# Side-chain swaps in a minibinder against peptide deformylase

How can a small protein grip an exposed strand edge and a neighboring loop when water already satisfies their polar groups? This site on bacterial peptide deformylase mixes backbone hydrogen-bonding groups with prolines, acidic side chains and a hydrophobic patch, and a binder must make up for the water it displaces. Everything said here about structures and binding comes from computed predictions rather than measurements.

Target sequence: MNIALLGEDVLRQTAQAVEDFSDAGLAAFIAKLKQAMLAAGGIGIAAPQVFDPRAVMIIASKANERYPDAPDMLPVVMINPTIISCSPEMEKGWEGCLSVPKLRGLVPRHRQVTFSYQDEQGTEHCLTWQGFLARIFQHEYDHLTGKVWLDRVESMADVIAEEVYFSRLQANR

Starting 68-residue minibinder: MNIEVEPLEIYKTRSGKRYIAVLITFEDGRKNRIISILEEDSKMRFEFERYRFVIDENGNAEIEELEQ

Predicted complex (target, then binder):
């Protein structure tokens, strides 16, 4: 799969809801989307990032060099996610994504989000995530509403080259 | 009114921090699965709607109704 980069039209559009969960094309797409995320070493991906307009995203929190505080979880496929509520408390954290290469930014996110989504069978789930998981959810959800993390930074001074980010991680270990 | 708390799973991180998943069931049958960090005293803390929760790793919960 090709990755949509900042400036591609699909990254600025509102994703289309999935209505037919029995479609074999959807199942095949989700399998490919999982593979694309894993191949890139990512902890999340949204369908618009691979030029698909559907409201589909995957979060696969796994500890790695970029995110040592990430809990190890099985991938969660989220179809038609909807934010129900957010905490008033915000915190900044470092983010980057495949669609904004070579850059990382210190991005404010709500500390807690409550949301719903449908699984691959169309079954509705309601979850409340805090901290790092809340951050990833908001990051991927933004892709379904035509936003990227750059839209959320408070100042361009909070945006740095990815190489600088990794140098900082190495120095603080 | 009863709010049920069921512990589900604990997740480890490379940093040594732990996350716990709990299932909250409200009197009206609504369910919410919450995943948050276990603090150093082995408790998770969060607010949801008008409630404040303090839940240990075994699922024992202290629930406080907040003023509006």
């Amino acid at each position: 799969m090709n990755i949509a980069l900042l400036g591609e039209d699909v990254l600025r559009q509102t994703a289309q809801a999935v209505e037919d969960f029995s479609d074999a094309g959807l199942a095949a797409f989700i399998a490919k989307l999982k593979q694309a995320m894993l191949a890139a070493g990512g902890i999340g991906i949204a369908a618009p990032q691979v030029f698909d307009p559907r409201a589909v995203m995957i979060i696969a929190s796994k500890a790695n060099e970029r995110y040592p505080d990430a809990p190890d979880m099985l991938p969660v496929v989220m179809i038609n996610p909807t934010i129900i509520s957010c905490s008033p408390e915000m915190e900044k954290g470092w983010e980057g994504c495949l669609s904004v290469p070579k850059l990382r930014g210190l991005v404010p996110r709500h500390r807690q989000v409550t949301f719903s989504y449908q699984d691959e069978q169309g079954t509705e789930h309601c979850l409340t995530w805090q901290g790092f998981l809340a951050r990833i959810f908001q990051h991927e959800y933004d892709h379904l509403t035509g936003k990227v993390w750059l839209d959320r930074v408070e100042s361009m001074a909070d945006v740095i080259a990815e190489e600088v980010y990794f140098s900082r991680l190495q120095a603080n270990r | 009114m009863n709010i049920e708390v069921e512990p589900l799973e604990i997740y480890k991180t490379r940093s040594g921090k732990r996350y716990i998943a709990v299932l909250i069931t409200f009197e009206d049958g609504r369910k919410n699965r919450i995943i948050s960090i276990l603090e150093e005293d082995s408790k998770m803390r969060f607010e949801f709607e008008r409630y404040r929760f303090v839940i240990d790793e075994n699922g024992n919960a202290e629930i406080e109704e907040l003023e509006q």

In the starting model, the binder's third strand pairs with the target's strand from C126 to Q130, with its fourth strand alongside. Its first two strands and their connecting loop meet the target's loop around P68 to P71. Each mutant is made from, and compared with, the best design so far, called the reference. All swaps are in the binder.

## N32Y

What happens when tyrosine replaces asparagine in the third strand? N32Y is computed to be unfavorable. Binder N32 hydrogen-bonds to target T128, whereas the mutant cannot be placed reliably on the target. The large ring may fit poorly beside the paired strands, and the starting design remains the reference.

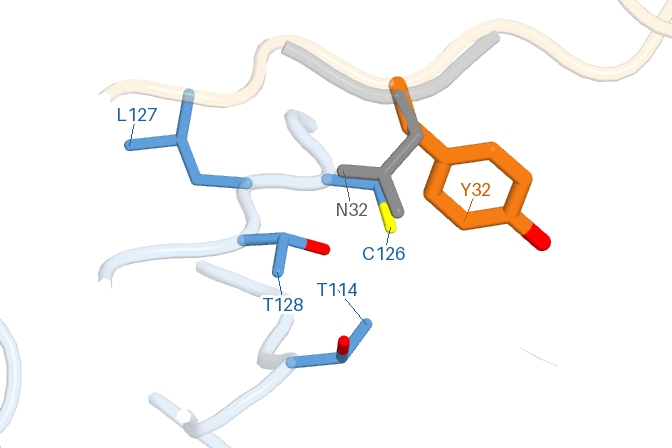
N32Y is overlaid on the reference pose near target T114, C126, L127 and T128, with the old side chain gray, the new one orange and target residues blue. Each close-up shows one of several predicted models, with close polar atoms joined by dashes; the text counts only contacts that most of the models share.

## I35W and S36E

How do tryptophan and glutamate fare further along that strand? Together, I35W and S36E are computed to be unfavorable and are dropped. Binder I35 makes backbone hydrogen bonds with target T128 and Q130 and rests against W129 and L133, while binder S36 hydrogen-bonds to target Q130. No dependable complex emerges for the mutant. The indole's bulk or the new charge could be responsible.

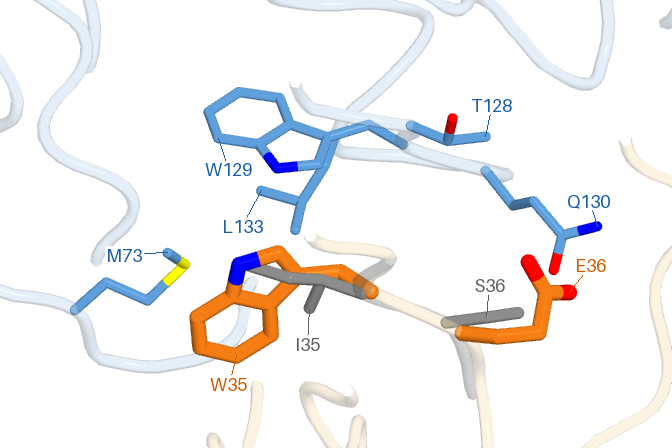
I35W and S36E are overlaid on the reference pose beside target M73, T128, W129, Q130 and L133.

## I34V

Does one carbon fewer matter in the third strand? I34V is computed to be strongly favorable, and this mutant becomes the reference. Valine lies against target T128 just as isoleucine does, and binder N32 gains a contact with target C126. Both side chains are β-branched and suit a strand, so the shorter one may simply let the two proteins settle together more easily.

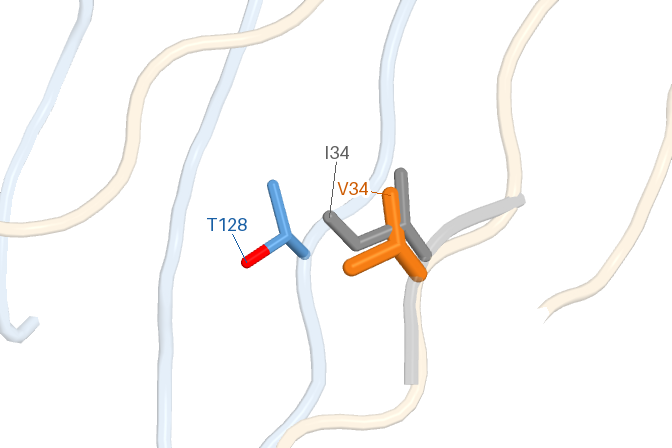
I34V is shown beside target T128.

## K17D

What does reversing a charge in the second strand do? The computed effect of K17D is unfavorable, so lysine stays. Binder K17 forms a salt bridge with target D69. Aspartate instead puts a negative charge near that carboxylate, probably turning attraction into repulsion.

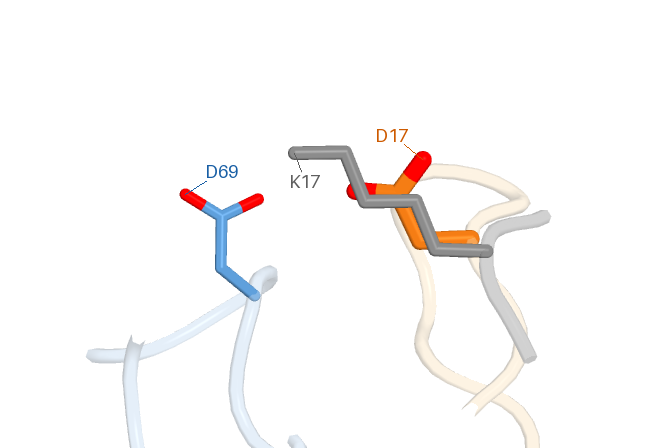
K17D is shown with target D69.

## R14P

How does the binder's loop respond to proline? R14P is computed to be strongly unfavorable and is discarded. Binder R14 touches target A63, N64 and P68 and makes a backbone hydrogen bond with P68. Proline keeps only the A63 contact, and neighboring binder S15 loses its own backbone bond to P68 and its packing against P68 and D69. Proline lacks an amide hydrogen and restricts the backbone, which likely disrupts the fit between the loops.

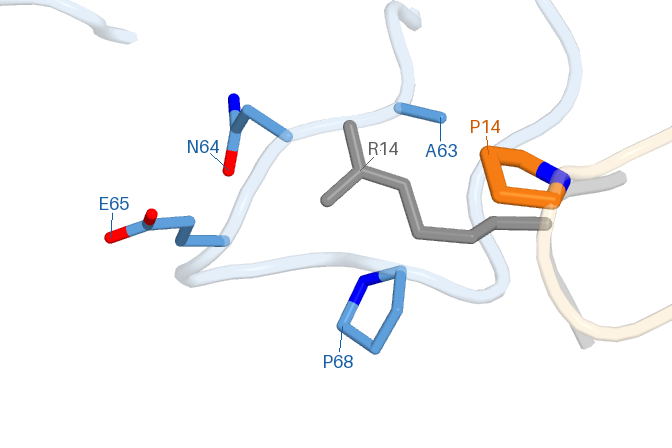
R14P appears alongside target A63, N64, E65 and P68.

## N32I and R33L

What if two polar residues in the third strand become hydrophobic? N32I with R33L is computed to be highly unfavorable, leaving the reference unchanged. Binder N32 hydrogen-bonds to the backbone and side chain of target T128, while isoleucine only grazes C126 and T128. Binder L33 retains the contact with target L127 and the backbone bond to T128, but loses arginine's hydrogen bonds to target Y117, H125 and the C126 backbone. Lost polar bonds plausibly explain the result, although neither swap is tested alone.

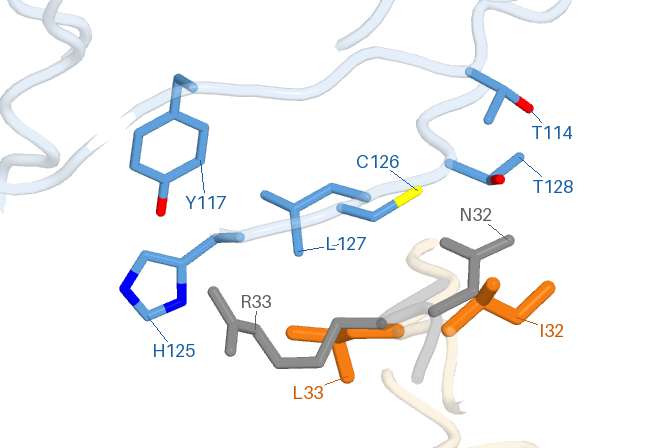
N32I and R33L are shown with target T114, Y117, H125, C126, L127 and T128.

## N32H and F46L

What comes of histidine in the third strand and leucine in the fourth? N32H with F46L is computed to be strongly favorable, and both enter the reference. Binder H32 keeps a hydrogen bond to target T128 and packs against L127 as well as C126. Binder position 46 only skims the target before and after.

Some contacts disappear: binder Y19 with target L133, binder F48 with target T114, and the backbone bond from binder R33 to target C126. Histidine's mix of packing and hydrogen bonding may help, but the gain belongs to the pair.

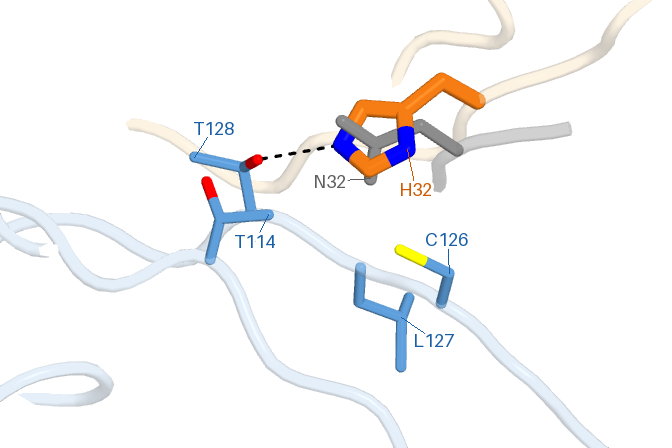
N32H is shown against target T114, C126, L127 and T128.

## S15Y

What does an aromatic ring do in place of the loop's serine? S15Y is computed to be roughly neutral and is not kept. Binder S15 hydrogen-bonds to target P68 and D69, whereas tyrosine simply leans on P68. The salt bridge from binder K17 to target D69 also goes, while binder Y19 regains target L133. Packing may offset the lost polar interactions.

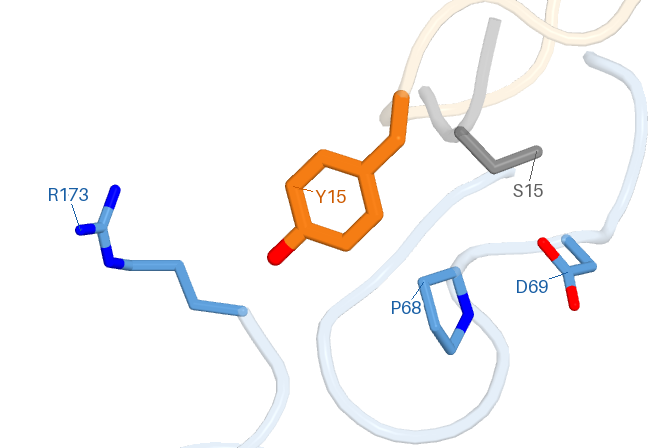
S15Y appears with target P68, D69 and R173.

## Y19T and I35T

How does threonine serve in the second and third strands? The combination of Y19T and I35T is computed to be very unfavorable and is set aside. Binder Y19 rests on target P71 and hydrogen-bonds to the F132 backbone, while binder I35 sits among target M73, W129 and L133. The mutant has no reliable docked arrangement. Threonine is smaller than either residue and may cover these nonpolar surfaces poorly, though each swap's share is unknown.

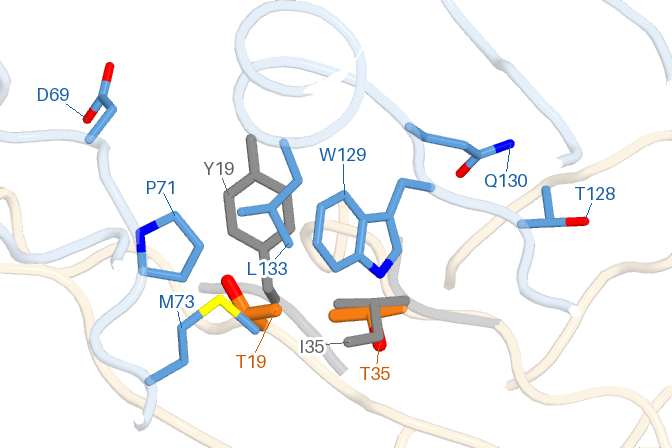
Y19T and I35T are shown near target residues including P71, M73, W129 and L133.

## T13W and R14Q

What follows from tryptophan in the first strand and glutamine just after it? T13W with R14Q is computed to be strongly unfavorable, and the reference stands. Binder T13 fits against target D69, A70 and P71, and binder R14 bonds to the backbone of target P68. The prediction gives no trustworthy placement for this mutant. Glutamine can still make backbone bonds, so crowding by tryptophan is a reasonable but unproven explanation.

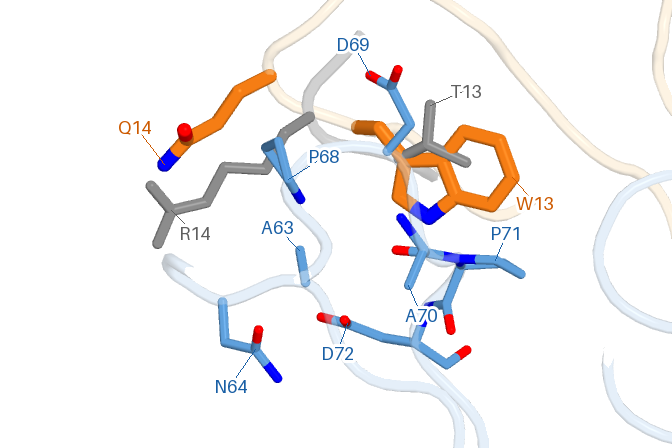
T13W and R14Q are shown by target A63, N64 and P68 through D72.

## R33E

Does the sign of the charge matter at position 33 in the third strand? R33E is computed to make little difference, so arginine remains. Both residues touch target L127 and make a backbone hydrogen bond with T128. In this reference, the position seems to contribute through its backbone and the nonpolar stem of its side chain.

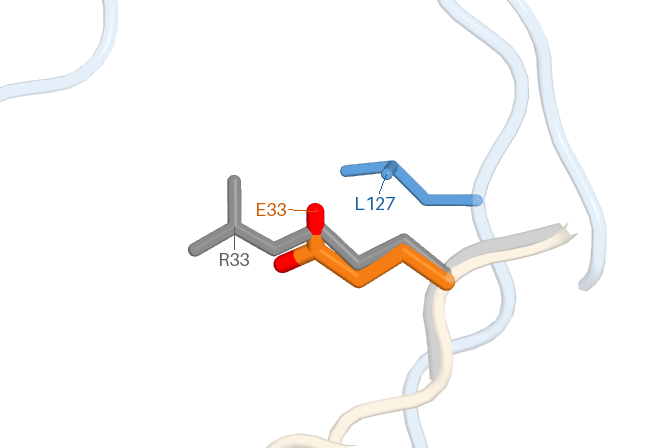
R33E is shown next to target L127.

## S36G

What happens when the third strand's serine loses its side chain? S36G is computed to be favorable and joins the reference. Serine's hydrogen bond to target Q130 disappears, and glycine hardly reaches that residue. However, binder I37 gains a backbone hydrogen bond to Q130, and binder I37 and M44 both now pack against it. Removing the side chain apparently gives Q130 room to meet these neighbors.

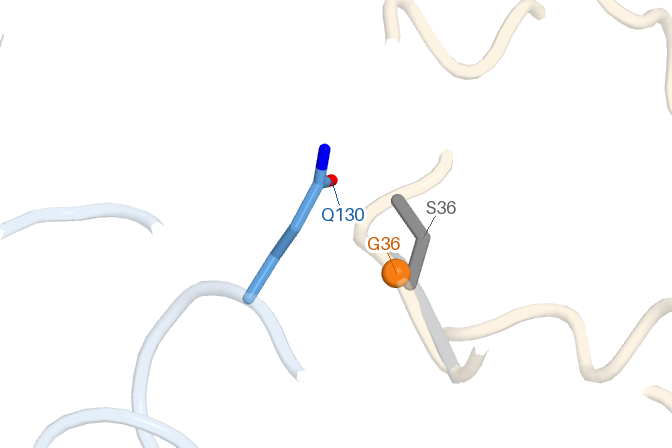
S36G is shown beside target Q130.

## V34R

How does arginine compare with valine in the third strand? V34R is computed to be highly unfavorable, and valine is retained. Binder V34 sits against target T128, but the mutant yields no convincing complex. Since valine also outranks isoleucine here, space may be too limited for a long, charged side chain.

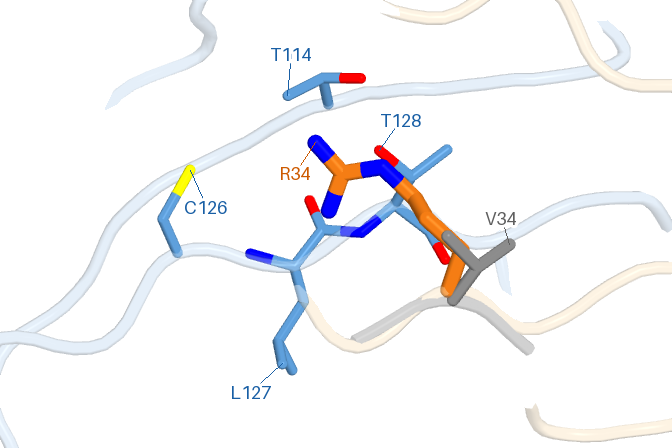
V34R is overlaid on the reference pose near target T114, C126, L127 and T128.

## G36H

What does histidine bring to the position now held by glycine? The computed effect of G36H is strongly unfavorable, so glycine stays. Histidine reaches target Q112, W129 and Q130, where glycine makes almost no contact. Yet binder I37 loses its packing against target Q130 and G131, and binder K17 no longer rests on target D69. The ring may act as a wedge, making its own contacts at the expense of others.

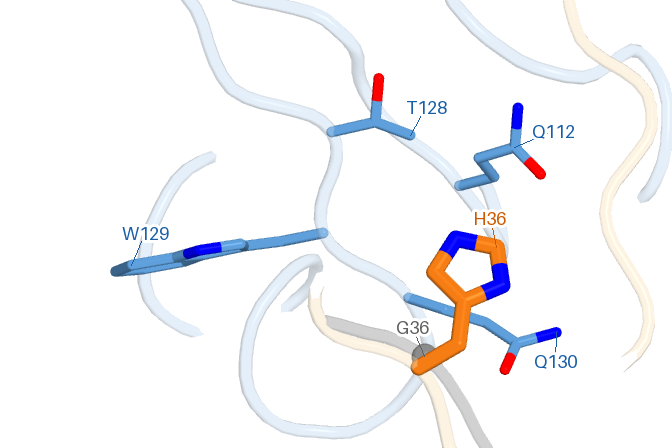
G36H appears among target Q112, T128, W129 and Q130.

## T13Y and L46H

How do new rings in the first and fourth strands fare? T13Y and L46H together are computed to be very unfavorable, and neither is kept. Tyrosine touches target D69, A70 and P71 as threonine does, and histidine packs against target T128, which leucine only brushes. Binder Y19 and F48 regain target L133 and T114, respectively, but binder S15 loses its backbone bond to target P68 and its packing against P68 and D69. Tyrosine may push the loops apart, although histidine could also contribute.

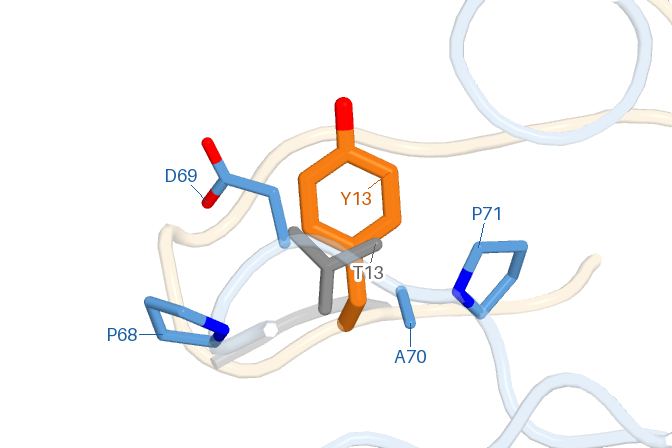
T13Y is shown with target P68, D69, A70 and P71.

## R14M

What changes when methionine replaces the loop's arginine? R14M is computed to be about neutral, and the reference is unchanged. Methionine preserves the contacts with target N64 and P68, including the backbone hydrogen bond, and adds one with A63. Taken with the proline mutant, this suggests that the backbone matters more here than the charge.

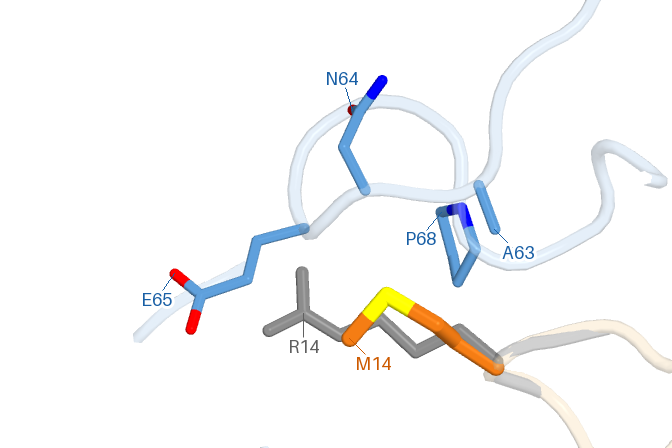
R14M is shown near target A63, N64, E65 and P68.

## S15A and R45H

What is the effect of alanine in the loop and histidine in the fourth strand? S15A with R45H is computed to leave binding essentially unchanged, and the pair is not adopted. Alanine gives up serine's hydrogen bond to target D69 but keeps the packing and the backbone bond to P68. Binder H45 bonds to target Q130 through its backbone, as arginine does. These preserved backbone interactions probably explain the tolerance.

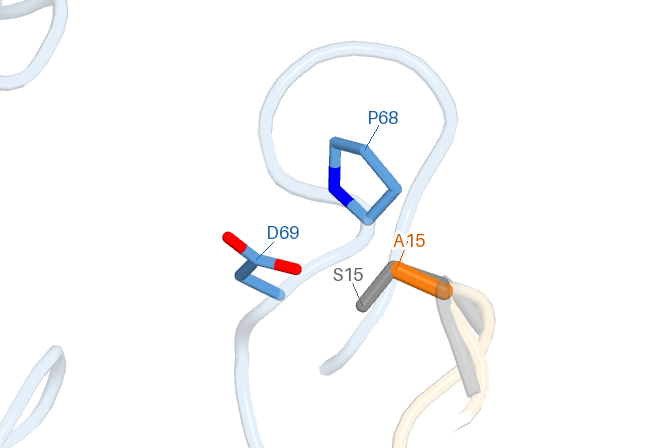
S15A is shown beside target P68 and D69.

## The design with N32H, I34V, S36G and F46L

The best design overall carries these four swaps. It is computed to be far more favorable than the start, and its interface is predicted with confidence.

Final sequence: MNIEVEPLEIYKTRSGKRYIAVLITFEDGRKHRVIGILEEDSKMRLEFERYRFVIDENGNAEIEELEQ

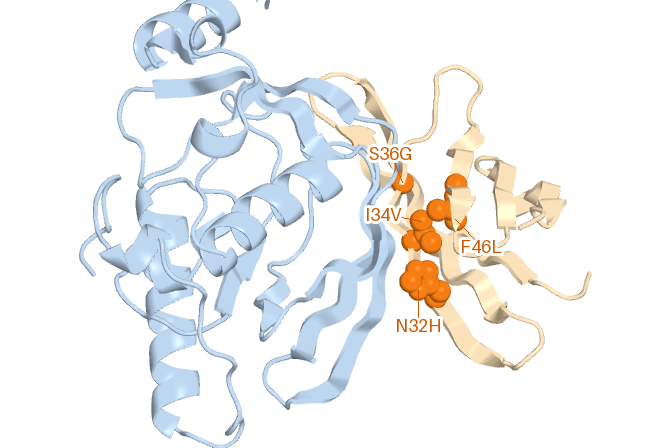
The whole final complex shows the target in pale blue and the binder in pale orange, with side chains that differ from the start as orange spheres.

## What this target wants from a binder

The predictions favor a binder strand that pairs closely with target T128 and Q130 through the backbones of binder positions 33 and 35. Along it, they prefer compact valine at 34, glycine at 36, and isoleucine at 35 against target M73, W129 and L133. Binder position 32 appears to suit a modest side chain that can hydrogen-bond, with histidine ranking best when accompanied by L46.

At the target's loop, the favored design keeps small T13, backbone bonds from binder positions 14 and 15 to target P68, positive K17 opposite target D69, and binder Y11 and Y19 against target P71. It also has an untested salt bridge from binder E39 to target R111. Binder positions 14, 15, 33 and 45 accept some side-chain variation.

The predictions argue against proline at binder position 14, negative charge at 17, tyrosine at 32, and bulk at 34 or 36. Paired swaps also suggest avoiding large rings at 13, a hydrophobic pair at 32 and 33, threonines at 19 and 35, and tryptophan at 35 with glutamate at 36.